# Side-chain replacements in an antibody Fv against a DUF3349 protein

The binder covers a mostly helical surface of a DUF3349 domain-containing protein from Planctomycetota: the end of one helix, a short loop and the helix that follows. Lysine and arginine side chains project from this patch, with acidic and polar residues beside them.

Target sequence: MADDKTPEGNEVPDGAAGFPLIPPELGVHPLLLAVLHAYVFLDGSEPNIVNPAAADEAMEYLITYLQRLGGAELRRVKEDLATLAAFGKDEGWPKHAVRFLQDFLNANEIGRTP

Starting antibody Fv: VH: EVKLEESGGGLVQPGGSMKLSCAASGFTFSDFWMDWVRQSPEKGLEWVAEIRDKKNGSAIHYAESVKGRFTVSRDDSKSSVYLQMNSLRAEDTGIYYCSGFPEDYWGQGTLVTVSA VL: QVVLTQSPGIMSASPGEKVTITCSASSSIYAIYWFQQKPGTSPKLWIYSTKNLASGVPARFRGSGSGTSYSLTISRMEAEDAATYYCQQEIQFPYTFGGGTKLEIK

The structures here are models, and every statement about binding rests on computation, not on experiment. Binder residues are marked heavy or light, and numbering is sequential along each chain.

## Step 1: heavy Lys55 to Asp, light Tyr30 to Trp

With heavy Lys55 changed to Asp and light Tyr30 to Trp, computed binding goes down sharply. The lysine forms a salt bridge with target Asp90, while the tyrosine only grazes target Gly44 and His96. The variant cannot be placed reliably on the target. Repulsion between the aspartates is a plausible cause, but the bulkier tryptophan may also contribute.

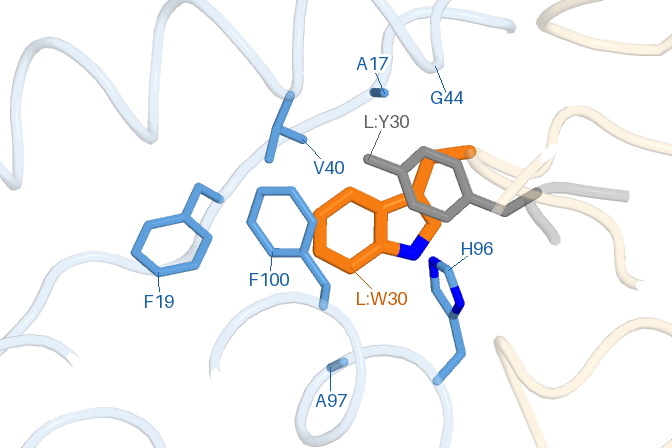
Light Tyr30 (gray) to Trp (orange), with target residues in blue, including Gly44, His96 and Phe100. In every panel, a dashed line is a polar contact in that particular model; the text follows the consensus of the predictions, so the two can differ.

## Step 2: heavy Phe101 to Gln

Changing heavy Phe101 to Gln makes the modelled interaction much weaker. The ring, in CDR-H3, lies against target Lys89, Lys95, Val98 and Arg99, and no dependable complex emerges with glutamine. Lysine and arginine have long hydrocarbon stems, which together with valine probably form a surface better suited to a ring than to a polar amide.

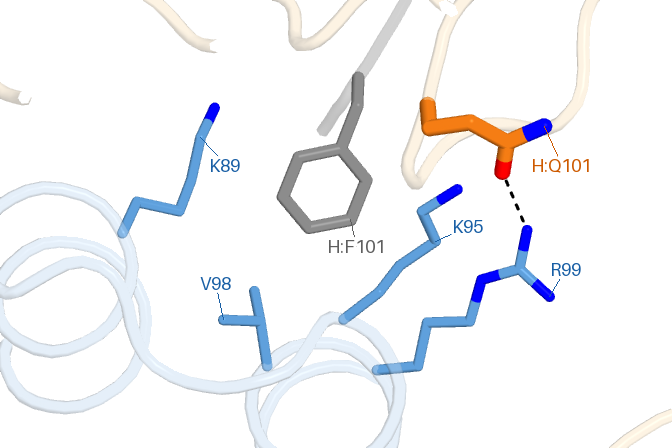
Heavy Phe101 to Gln, with target Lys89, Lys95, Val98 and Arg99.

## Step 3: heavy Asp31 to Lys, heavy Pro102 to Leu

When heavy Asp31 becomes Lys and heavy Pro102 becomes Leu, predicted affinity falls steeply. Both original residues meet target Lys89, the aspartate through a backbone hydrogen bond and the proline by packing. The new arrangement is too uncertain to interpret. Added positive charge near a lysine, a loosened CDR-H3, or both could be responsible.

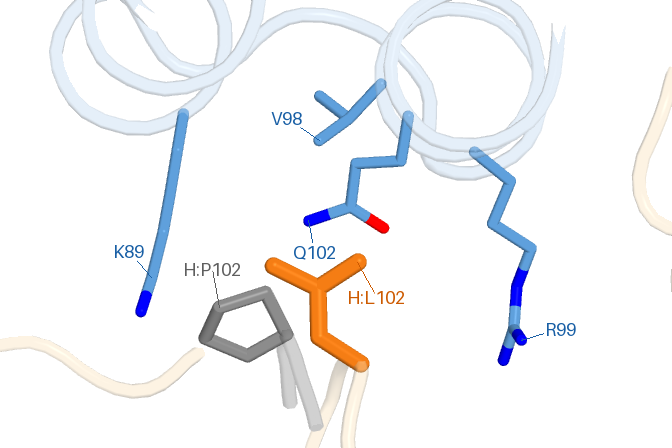
Heavy Pro102 to Leu, with target Lys89, Val98, Arg99 and Gln102.

## Step 4: light Phe93 to Tyr

Light Phe93 to Tyr leaves computed binding about the same. Neither ring makes lasting contact with the target from this CDR-L3 position, so the added hydroxyl seems to have nothing to engage. The starting sequence remains the best design so far.

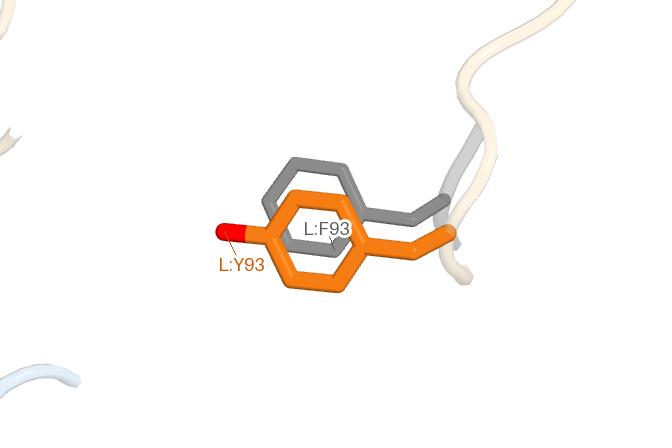
Light Phe93 to Tyr, with no target residue near enough to draw.

## Step 5: light Tyr48 to Thr

The replacement of light Tyr48 by Thr is expected to enhance affinity. This framework tyrosine rests against target Asp103 and hydrogen-bonds to target Asn106, whereas threonine bonds to Asp103. Its neighbours gain contacts too: light Lys51 hydrogen-bonds to target Asn108, and light Asn52 both bonds to and packs against target Asp103. The smaller side chain probably lets CDR-L2 settle against the helix. It is carried forward.

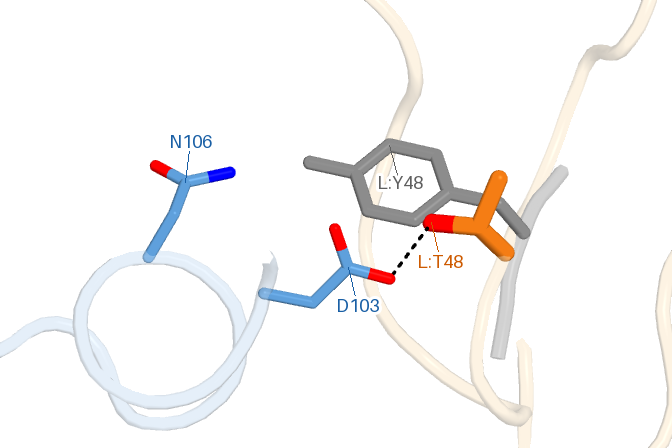
Light Tyr48 to Thr, with target Asp103 and Asn106.

## Step 6: heavy Arg52 to Tyr

By the score, heavy Arg52 to Tyr is inferior to the best design so far. The arginine, in CDR-H2, hydrogen-bonds to the backbone of Gly92 in the target's loop. Tyrosine finds no stable partner, and light Tyr33 also loses touch with target His96. A long, flexible donor apparently reaches this backbone more easily than a rigid ring does.

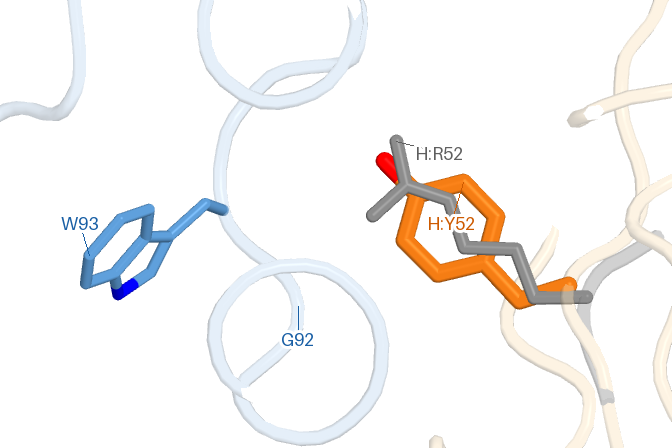
Heavy Arg52 to Tyr, with target Gly92 and Trp93.

## Step 7: heavy Asp53 to Asn, light Tyr95 to Thr

Combining heavy Asp53 to Asn with light Tyr95 to Thr sends computed binding far down. The aspartate's salt bridge with target Lys89 dwindles to a faint touch, and threonine does not keep the tyrosine's packing against target Lys95. New hydrogen bonds, from heavy Asn56 to the target Asp90 backbone and from light Tyr30 to target His96, fail to compensate. Both lysines lose a partner at once, so the cost cannot be assigned to either replacement.

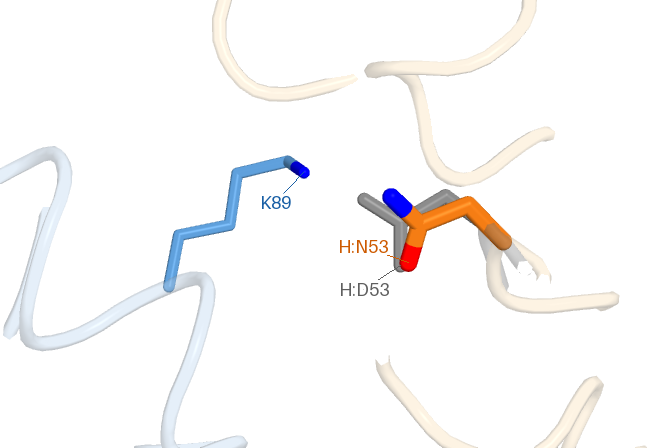
Heavy Asp53 to Asn, with target Lys89.

## Step 8: light Asn52 to Tyr

With light Asn52 changed to Tyr, the modelled interaction gets weaker. The asparagine hydrogen-bonds to target Asp103, Asn106 and the Ala107 backbone. Tyrosine still lies against Ala107 but bonds to target Tyr39 and Asp43 instead. Light Ser49 loses its packing against target Asp103, and light Lys51 its contacts with target Ala107 and Asn108. The larger residue seems to reach new partners at the expense of the fit of CDR-L2.

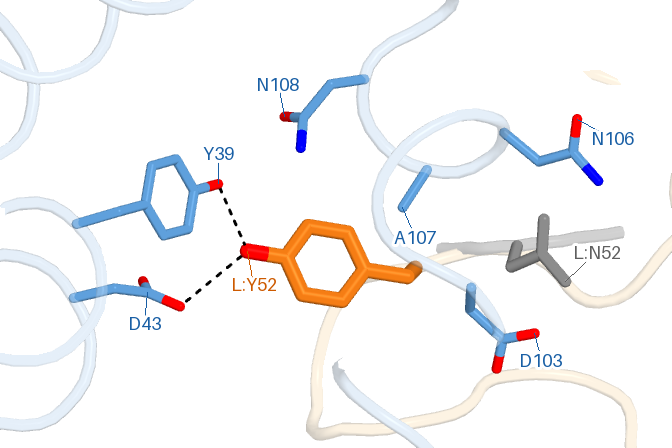
Light Asn52 to Tyr, with target Tyr39, Asp43, Asp103, Asn106, Ala107 and Asn108.

## Step 9: heavy Asp53 to Pro

Heavy Asp53 to Pro lowers predicted affinity. Proline gives up the salt bridge with target Lys89 and makes no consistent contact of its own. Heavy Asn56 shifts a backbone bond from target Gly92 to Asp90, heavy Trp33 leaves target Gly92, and heavy Phe101 leaves target Lys89. As in step 7, the missing charge may matter, although proline could also distort CDR-H2.

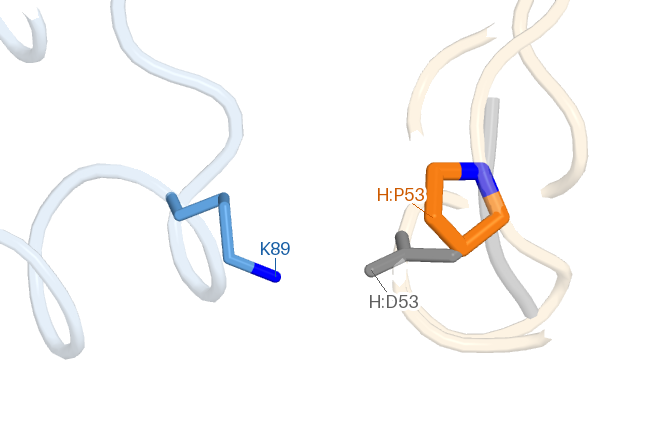
Heavy Asp53 to Pro, with target Lys89.

## Step 10: heavy Glu50 to Arg

Changing heavy Glu50 to Arg is expected to reduce affinity greatly. A salt bridge with target Lys95 gives way to a positive charge pressed against that lysine. Heavy Asp35 loses its own bridge to it, and light Tyr30 and Tyr33 come away from target His96. New bridges join light Glu90 to target Lys95 and heavy Asp104 to target Arg99, but repulsion and crowding probably outweigh them.

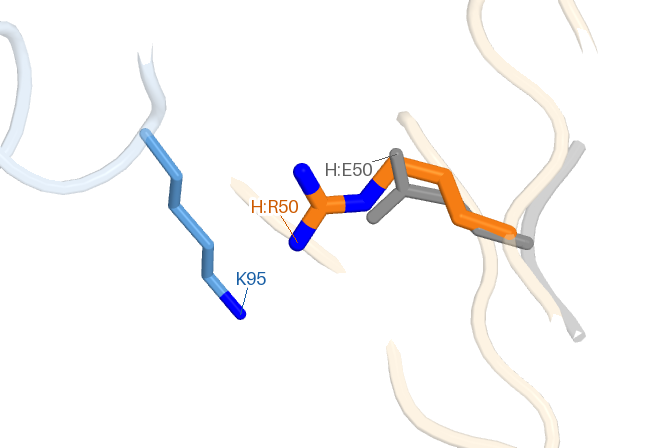
Heavy Glu50 to Arg, with target Lys95.

## Step 11: heavy Asp35 to Tyr

After heavy Asp35 becomes Tyr, predicted affinity holds roughly steady. The ring packs against target Lys95, which loses its salt bridges to heavy Asp35 and Glu50 but gains one to light Glu90. Heavy Asp104 pairs with target Arg99, while some packing at target Gly92 and His96 disappears. Gains and losses appear to cancel, perhaps because no like charge confronts the lysine this time. The replacement is not kept.

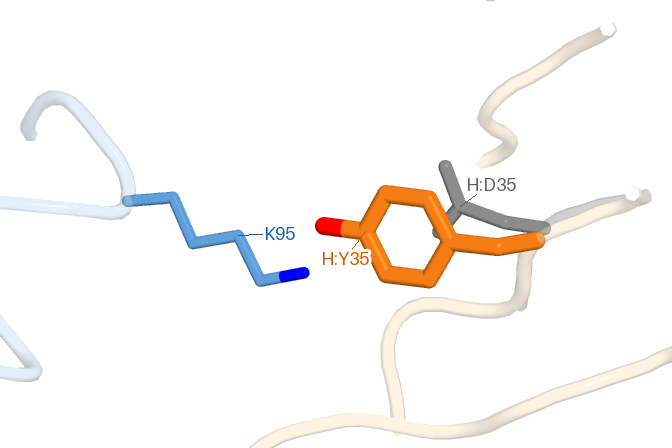
Heavy Asp35 to Tyr, with target Lys95.

## Step 12: light Ile91 to Trp

Light Ile91 to Trp is about level by the score. Either side chain rests against target His96. Light Leu53 gains a backbone hydrogen bond to target Asn106, but light Tyr30 and Tyr33 lose contact with the histidine. The extra bulk seems only to trade contacts, and isoleucine stays.

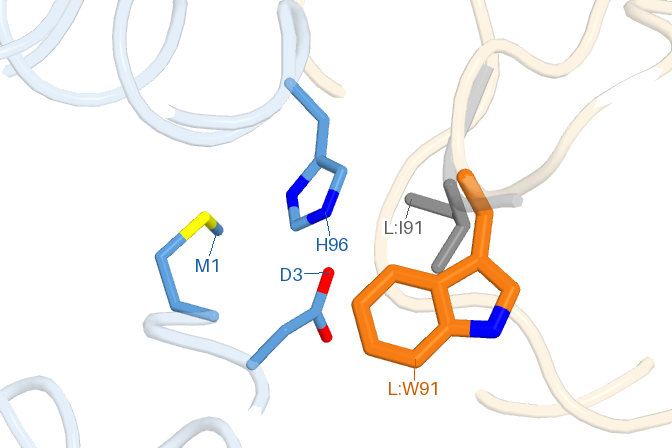
Light Ile91 to Trp, with target Met1, Asp3 and His96.

## Step 13: heavy Ser58 to Tyr, light Ile91 to Thr

With heavy Ser58 changed to Tyr and light Ile91 to Thr, computed binding goes up. Heavy position 58 has no persistent target contact before or after, and threonine merely brushes target His96 where isoleucine packs against it. These contacts do not explain the gain, and neither replacement can be credited alone. Both enter the best design so far.

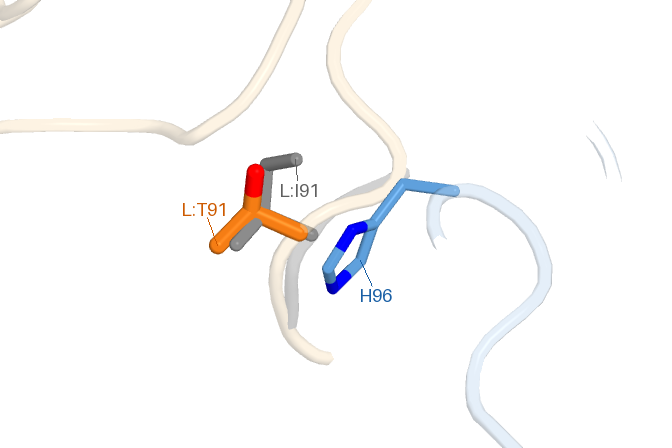
Light Ile91 to Thr, with target His96.

## Step 14: heavy Phe101 to Tyr, light Thr48 to Tyr

When heavy Phe101 and light Thr48 both become Tyr, the modelled interaction gets far weaker. Heavy Tyr101 keeps the phenylalanine's partners, light Tyr48 bonds to and lies against target Asp103, and heavy Pro102 adds a backbone bond to target Arg99. However, light Lys51 loses target Ala107 and Asn108, and light Tyr30 loses target Gly44. Reversing step 5 probably explains part of the drop. Burying a hydroxyl at heavy position 101 may add to it, but that change is not tested alone.

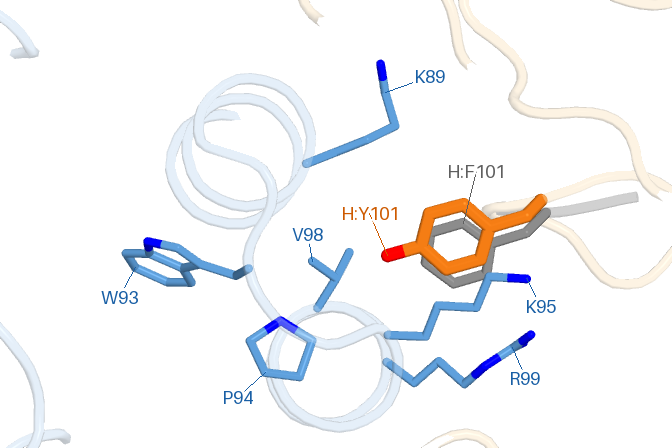
Heavy Phe101 to Tyr, with target residues including Lys89, Lys95, Val98 and Arg99.

## Step 15: light Tyr30 to Phe, light Thr91 to Tyr

Light Tyr30 to Phe together with light Thr91 to Tyr leaves predicted affinity essentially unchanged. Phenylalanine preserves the packing against target Gly44 and His96, suggesting that this contact needs no hydroxyl. Light Tyr91 meets the histidine more fully than threonine does, yet, as in step 12, a large ring brings no evident benefit. Neither replacement is kept.

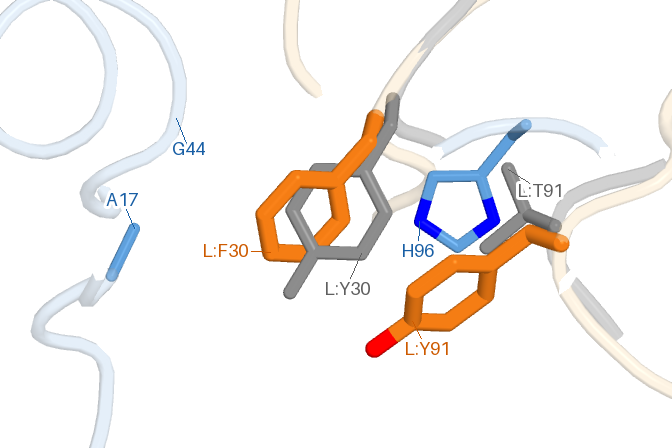
Light Tyr30 to Phe and light Thr91 to Tyr, with target Ala17, Gly44 and His96.

## Step 16: light Tyr33 to Asn

On changing light Tyr33 to Asn, predicted affinity rises. The CDR-L1 tyrosine lies against target Arg99, which asparagine only skims. That arginine now forms a salt bridge with heavy Asp104 and a backbone hydrogen bond with light Ser49, while light Glu90 adds a bridge to target Lys95. Removing the ring may give these polar groups room to pair. The same bridges appear in steps 10 and 11 without a net gain, but here the existing bridges to Lys95 survive. The replacement is kept.

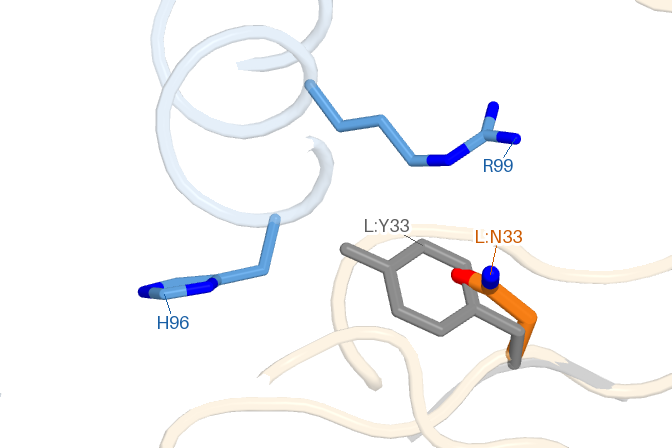
Light Tyr33 to Asn, with target His96 and Arg99.

## The resulting design and what the target wants

The best design overall combines heavy Ser58 to Tyr with light Tyr33 to Asn, light Tyr48 to Thr and light Ile91 to Thr. It is far superior to the start by the score, and its interface is predicted with confidence.

Final sequence: VH: EVKLEESGGGLVQPGGSMKLSCAASGFTFSDFWMDWVRQSPEKGLEWVAEIRDKKNGYAIHYAESVKGRFTVSRDDSKSSVYLQMNSLRAEDTGIYYCSGFPEDYWGQGTLVTVSA VL: QVVLTQSPGIMSASPGEKVTITCSASSSIYAINWFQQKPGTSPKLWITSTKNLASGVPARFRGSGSGTSYSLTISRMEAEDAATYYCQQETQFPYTFGGGTKLEIK

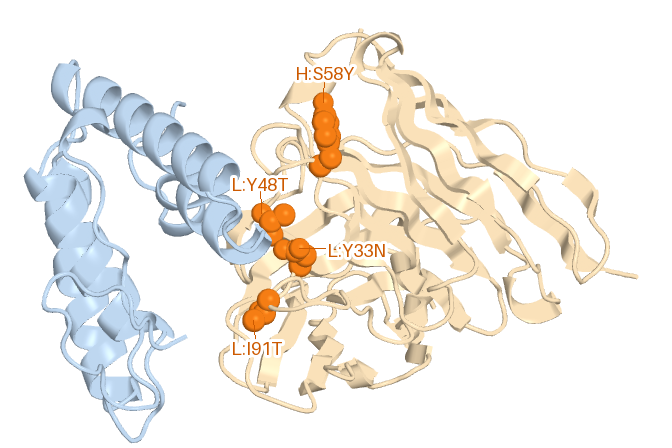
The final complex, with the target pale blue, the binder pale orange and side chains that differ from the start as orange spheres.

The predictions favor an aromatic center surrounded by complementary charges. Heavy Phe101 and Trp33 pack against target Lys89 and Lys95, supported by heavy Pro102 and light Tyr95. Acids meet the basic side chains: heavy Asp53 at target Lys89, heavy Asp35, heavy Glu50 and light Glu90 at target Lys95, and heavy Asp104 and light Glu90 at target Arg99. Heavy Lys55 pairs with target Asp90, while heavy Arg52 and Asn56 supply hydrogen bonds to the target Gly92 backbone.

Along the target helix from Arg99 to Asn108, the models prefer compact polar residues at light positions 33, 48 and 52, each of which does better than tyrosine. Heavy position 35 and light positions 91 and 93 tolerate the aromatic replacements tried, without clear gain. The predictions argue against placing positive charge beside target Lys95, exchanging heavy Phe101 for a polar amide, or giving up the polar contacts of heavy Arg52 and Asp53.